# Fitting a minibinder to the surface of CheD

The surface our binder covers is made mostly of loops, with a little strand and helix alongside, and it mixes hydrophobic side chains, exposed backbone and charged groups. It belongs to a bacterial protein, the probable chemoreceptor glutamine deamidase CheD.

Here is the target: MTQRERVSISEFRLATAPVVLVSYGLGSCLAIALWDGQRQQGGLAHTLLPTLRAVPGERQTKYVDAAIRLMFAALLEKGSDTANLCAKLAGGANMFALSQNGHGGIGARNIAAARVALADIGIDVAAEDVGGDFGRTVEFDLASGALTVRAARGREDRVL

And here is the starting binder, a helical design of 76 residues: MPVSEEERESIYELIELSMYQLAEERGGDPADYRRKGERLRRLVERDPRVLRRLRRAAARGPESFARLAERLLREQ

Nothing here is measured: the structures and the effects on binding are all computational predictions. Each variant is made from the current lead, the best design so far, and compared with it.

## Y to M at position 20

Against the current lead, which for now is the starting design, Y to M at position 20 likely loses on binding. The binder's Y20, on helix 1, rests against the target's L49, P50, R53 and I106 and hydrogen bonds to R109. Methionine offers neither ring nor hydroxyl, which may be why this variant cannot be placed reliably on the target.

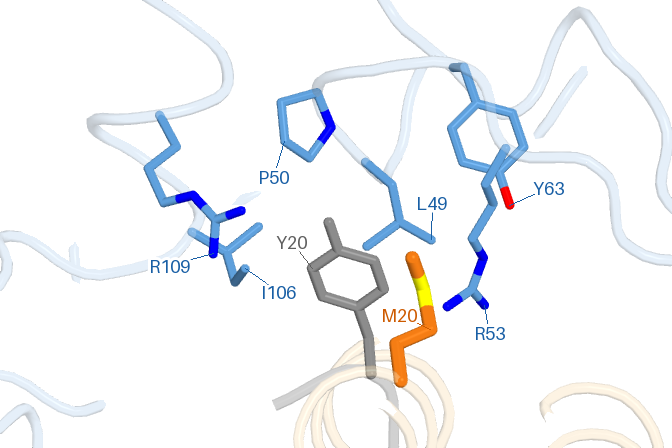
Y to M at position 20, laid onto the earlier pose near the target's L49, I106 and R109, with the old side chain gray, the new one orange and target residues blue. In every panel, a dashed line is a polar contact in that particular model; the text goes by what most predictions agree on, which may be fewer bonds.

## L to V at position 14, A to E at position 59

Next, L to V at position 14 with A to E at position 59: no real change in predicted binding. The smaller valine still reaches the target's F96, and position 59, on helix 3, makes no consistent contact either way. We keep the lead.

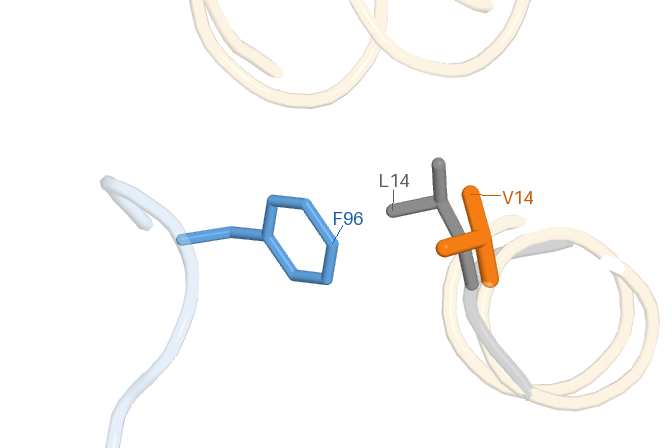
L to V at position 14, beside the target's F96.

## E to D at position 5, Y to F at position 12

The variant with E to D at position 5 and Y to F at position 12 is predicted to bind about as well as the lead. Aspartate keeps the salt bridge to the target's R6 and also meets its Y24. Phenylalanine stays against the target's I9 but lets go of L48. Keeping the charge and the ring seems sufficient here, but we adopt neither change.

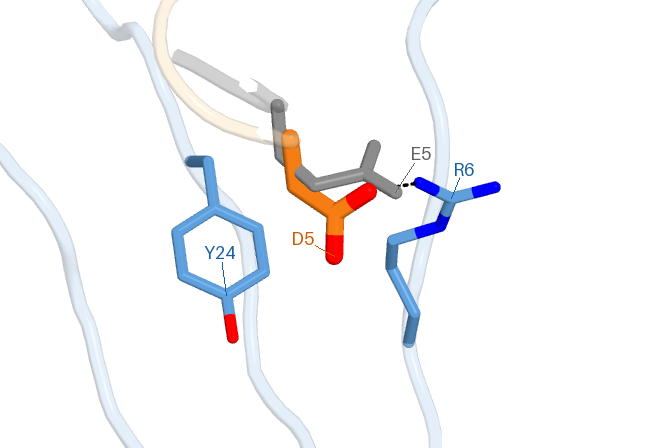
E to D at position 5, with the target's R6 and Y24.

## Y to W at position 20, G to H at position 61

Predicted binding deteriorates after Y to W at position 20 and G to H at position 61. No dependable pose emerges. Tryptophan may fit poorly where tyrosine lay between the target's L49 and I106. But although the binder's G61 has no regular target contact, replacing a loop glycine can strain a fold, so we cannot separate the changes.

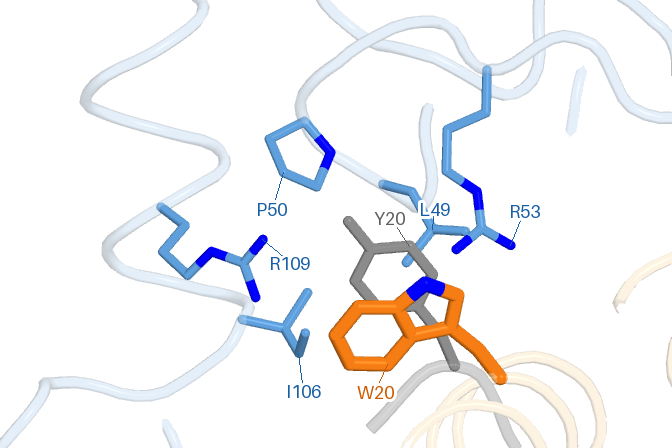
Y to W at position 20, among the target's L49, P50, R53, I106 and R109.

## E to K at position 6

For E to K at position 6, computed binding falls relative to the lead. The binder's E6 only grazes the target's Y24, G25 and T137, yet with lysine the placement becomes uncertain. Those faint contacts don't explain it, though a positive charge may be unwelcome near the target's arginines.

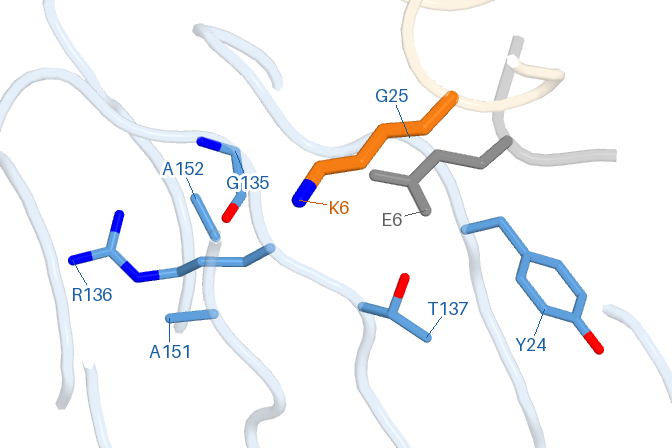
E to K at position 6, laid onto the earlier pose near the target's Y24, G25 and T137.

## Y to W at position 12

With Y to W at position 12, the binder likely ranks alongside the lead. Like phenylalanine, tryptophan keeps the target's I9 and loses L48. At this stage the position appears to accept different aromatic rings, and tyrosine stays.

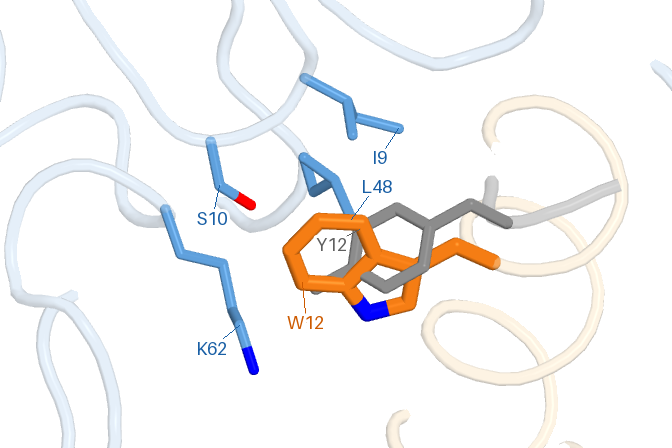
Y to W at position 12, near the target's I9 and L48.

## Q to D at position 21

Q to D at position 21 likely loses to the lead on binding. The binder's glutamine lies against the target's F96 and I106, while the aspartate variant has no trustworthy pose. A short, charged side chain plausibly suits these hydrophobic neighbours poorly.

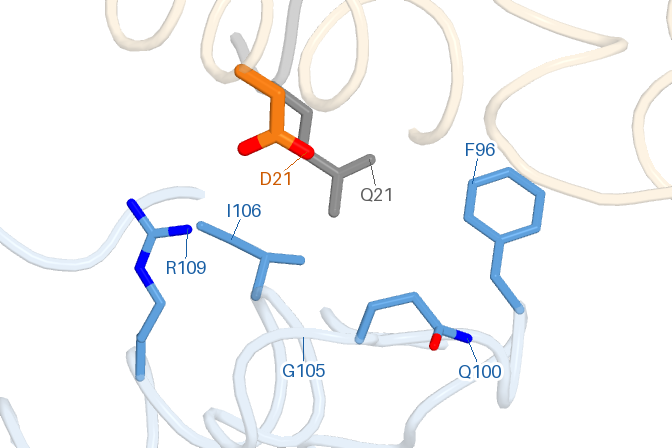
Q to D at position 21, near the target's F96 and I106.

## E to Q at position 16

Now E to Q at position 16: a worse binder, by prediction. The binder's E16 touches the target's L48 and forms a salt bridge with its K62, while sitting near the like-charged E58. Glutamine leaves the pose in doubt. Perhaps a long polar side chain needs that salt bridge to earn its place here.

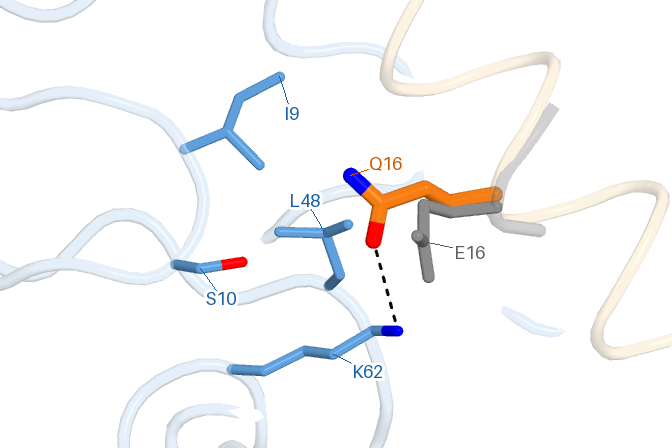
E to Q at position 16, with the target's L48 and K62.

## E to Y at position 5, P to M at position 30

The variant with E to Y at position 5 and P to M at position 30 is a roughly equivalent binder in the model. Tyrosine leans on the target's R6 and Y24 and hydrogen bonds to S8. Methionine, on helix 2, settles against the target's R53 and V55, which proline only brushed. However, the salt bridges from binder positions 5 and 9 to the target's R6 disappear. Gains and losses may cancel, and the lead stands.

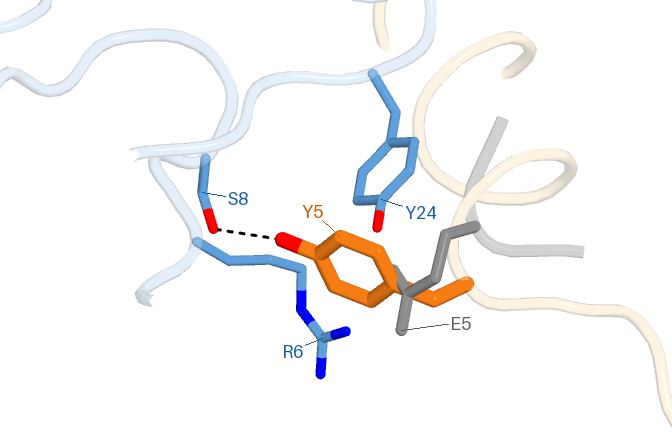
E to Y at position 5, with the target's R6, S8 and Y24.

## R to W at position 34

Predicted binding improves after R to W at position 34. The arginine, on helix 2, touched the target's E58 but sat close to the positive K62. Tryptophan removes that likely repulsion and spreads across the target loop at V55, G57 and E58, where glycine may leave room for a flat ring. The binder's P30 also gains the target's R53, while its E13 loses G27. This becomes the current lead.

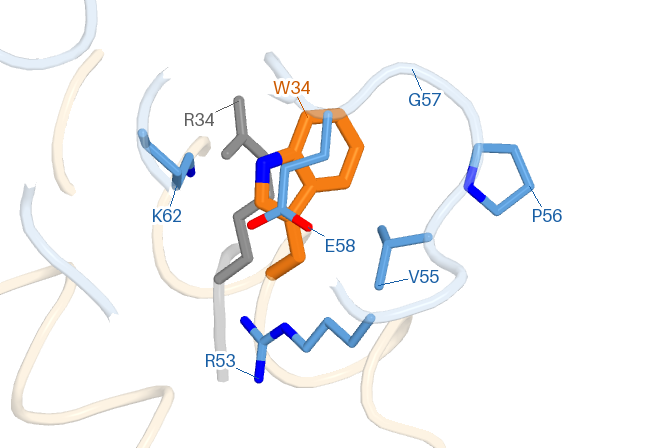
R to W at position 34, with the target's V55, G57, E58 and K62.

## Q to Y at position 21

For Q to Y at position 21, modelled binding declines. In this lead, glutamine touches the target's I106; tyrosine reaches L98 and hydrogen bonds to the I106 backbone. Meanwhile the binder's Y20 loses the target's P50, and its P30 loses R53. The bulky ring may win its own contacts at its neighbours' expense.

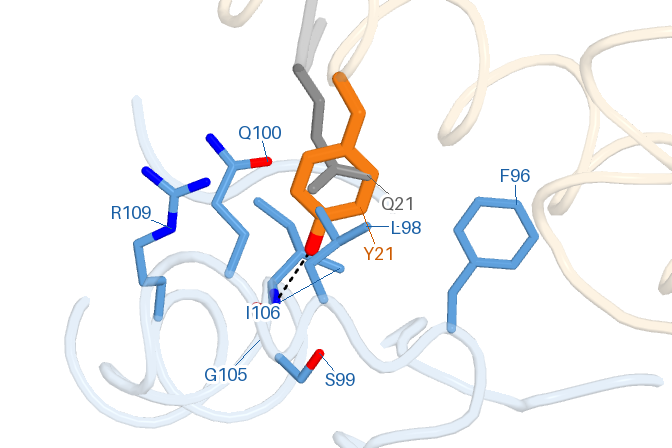
Q to Y at position 21, near the target's L98 and I106.

## L to Y at position 17, A to Q at position 23

With L to Y at position 17 and A to Q at position 23, the binder likely ranks far above the lead. Leucine touched only the target's I106. Tyrosine fits among S28, L48, L49 and I106 and hydrogen bonds to the backbone of C29 and L48, a natural job for a hydrophobic ring with a polar tip. Glutamine, like alanine before it, merely skims the target's R53.

Elsewhere, the binder gains contacts with the target's A97 and L98, though its Y20 loses the bond to R109. The contacts point toward the new tyrosine, but neither change is tested alone. We carry both forward.

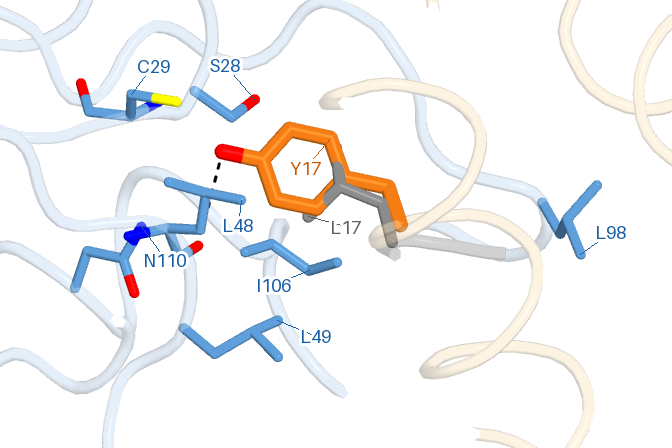
L to Y at position 17, among the target's S28, C29, L48, L49 and I106.

## P to G at position 62

P to G at position 62 likely loses against this new lead. The binder's proline, on helix 4, lies against the target's F96, A97 and L98. Glycine hardly reaches F96, and the binder's Q21 also loses A97 and L98. Proline's rigid ring probably supports the fit to this loop.

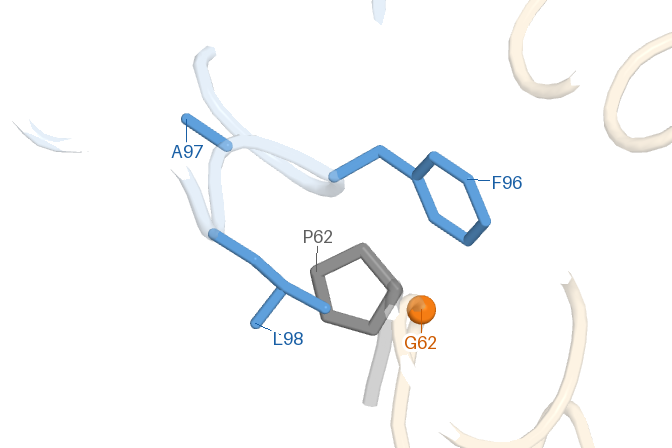
P to G at position 62, beside the target's F96, A97 and L98.

## Y to E at position 20

Then Y to E at position 20: a far worse predicted binder. Tyrosine covers the target's L49, P50, R53 and I106, and without it the pose is again unresolved. Nearby arginines might seem to invite glutamate, but all the replacements tried suggest that the fit of tyrosine itself matters.

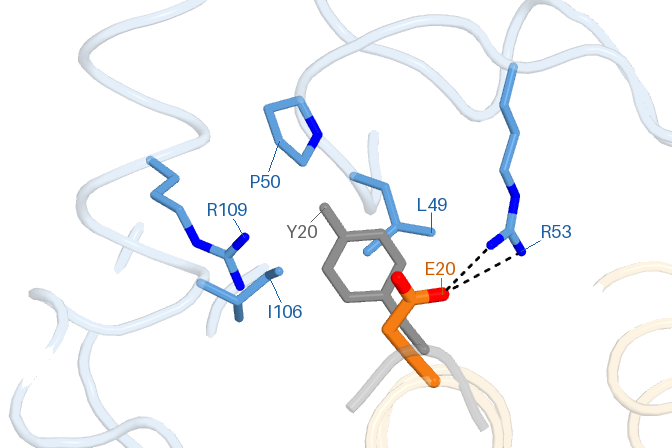
Y to E at position 20, near the target's L49, P50, R53, I106 and R109.

## Q to M at position 21

The variant with Q to M at position 21 is predicted to be a much weaker binder. By now glutamine hydrogen bonds to the target backbone at F96 and L98 and touches A97, L98 and I106. Methionine has no amide and only brushes I106 and R109, while the binder's Y17 loses its bond to the target's L48. Taken with aspartate and tyrosine, this suggests a need for a slim, neutral, polar side chain.

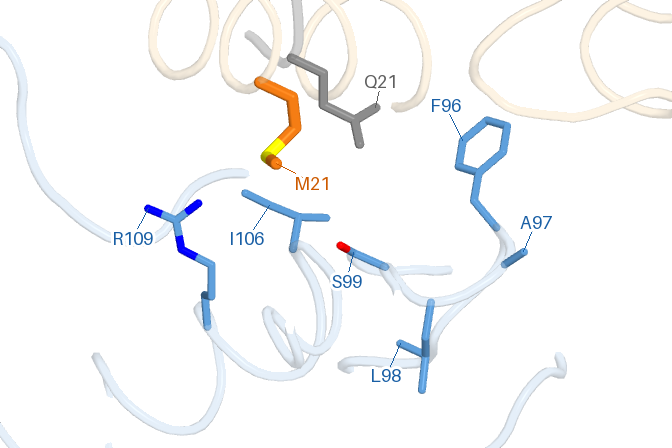
Q to M at position 21, near the target's F96, A97, L98, I106 and R109.

## E to T at position 16

Computed binding improves after E to T at position 16. Threonine gives up the salt bridge to the target's K62, escapes the repulsion from E58, and nestles against L48 and L49. The binder's Y12 gains the target's S10 and L48, although its Y20 loses R53. Glutamine also removed the charge and fared worse, albeit in an earlier lead, so threonine's compact, branched shape may be what helps. This is our new lead.

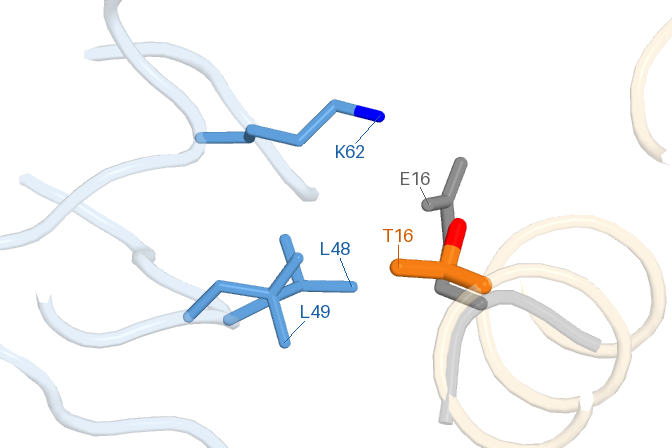
E to T at position 16, with the target's L48, L49 and K62.

## Q to M at position 23

For Q to M at position 23, predicted binding drops sharply. In this lead, glutamine hydrogen bonds to the target's R53, whereas methionine just rests against it. The binder's E24 picks up a salt bridge to R53, but its Y12, Q21 and W34 lose contacts with the target's K62, L98 and G57, respectively. The amide may help seat the wider interface.

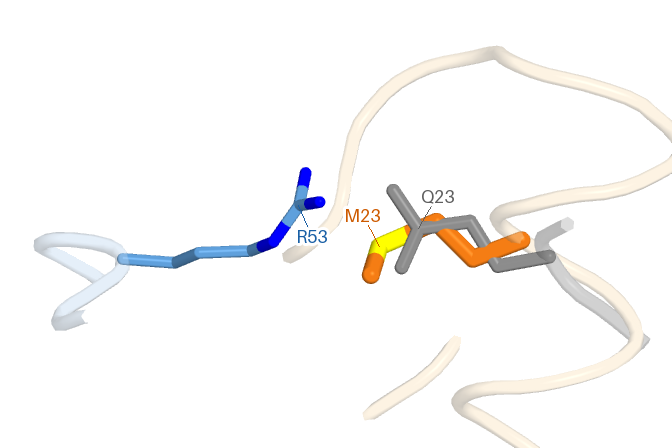
Q to M at position 23, beside the target's R53.

## E to V at position 5, E to Q at position 9

With E to V at position 5 and E to Q at position 9, the binder likely ranks far below the lead. Position 5 is barely engaged before or after. At position 9, glutamine still touches the target's I9, but loses the salt bridge to R6 and bonds to the backbone of Y24 instead of I9. The binder's Y12 also loses the target's I9, S10 and L48. Position 9 is the likelier cause, though both changes remove negative charge and neither is isolated.

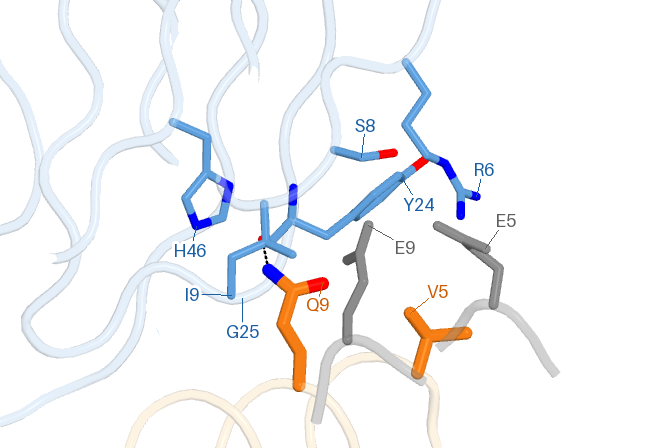
E to Q at position 9 and E to V at position 5, near the target's R6, S8, I9 and Y24.

## Y to L at position 12, Y to I at position 17

Y to L at position 12 with Y to I at position 17 likely loses by a wide margin. Leucine keeps the target's I9 but gives up S10, L48 and the hydrogen bond to K62. Isoleucine only skims the pocket that tyrosine filled and cannot bond to the target backbone at C29 and L48. Either loss could matter, and we keep both tyrosines.

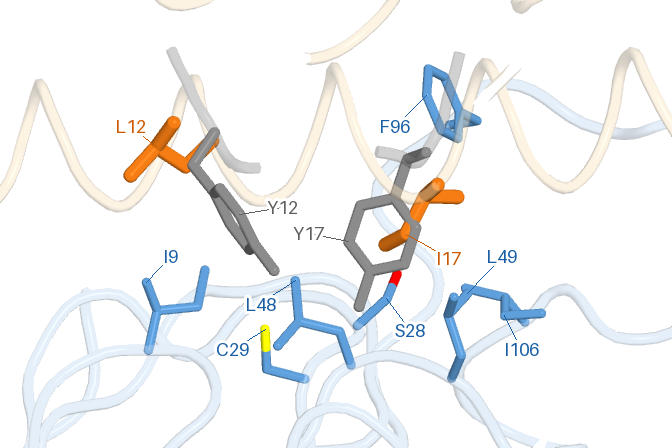
Y to I at position 17 and Y to L at position 12, with the target's I9, C29, L48, L49 and I106.

## What this target asks of a binder

The best design overall carries E to T at position 16, L to Y at position 17, A to Q at position 23 and R to W at position 34. Its interface is modelled with confidence, and it is predicted to bind far better than the start.

Here is its sequence: MPVSEEERESIYELITYSMYQLQEERGGDPADYWRKGERLRRLVERDPRVLRRLRRAAARGPESFARLAERLLREQ

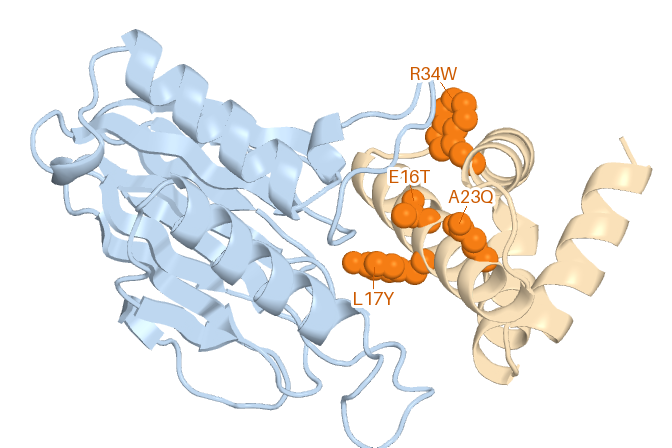
The final complex, with the target pale blue, the binder pale orange and the side chains that differ from the start as orange spheres.

The predictions favor an interface carried by helix 1. At its centre, tyrosine at binder position 17 fills the pocket around the target's L48, L49 and I106 and bonds to exposed backbone. Beside it, they favor tyrosine at 20, spanning the target's L49, I106 and R109, and a compact threonine at 16. An aromatic ring at 12 covers the target's I9. From the other helices, tryptophan at 34 lies over the target's V55 to E58, and proline at 62 appears to support the fit near L98.

Around that core, the predictions favor particular polar groups: glutamine at binder position 21 by the target's L98, glutamine at 23 for its R53, and probably glutamate at 9 for its R6. The binder's E24 pairs with the target's R109 but is untested, while positions 5 and 14 look more forgiving.

They argue against lysine at binder position 6, arginine at 34 near the target's K62, glutamine at 16, glycine at 62, and replacing the tyrosine at 20. Above all, they warn against trading the hydrogen-bonding side chains at 17, 21 and 23 for purely hydrophobic ones.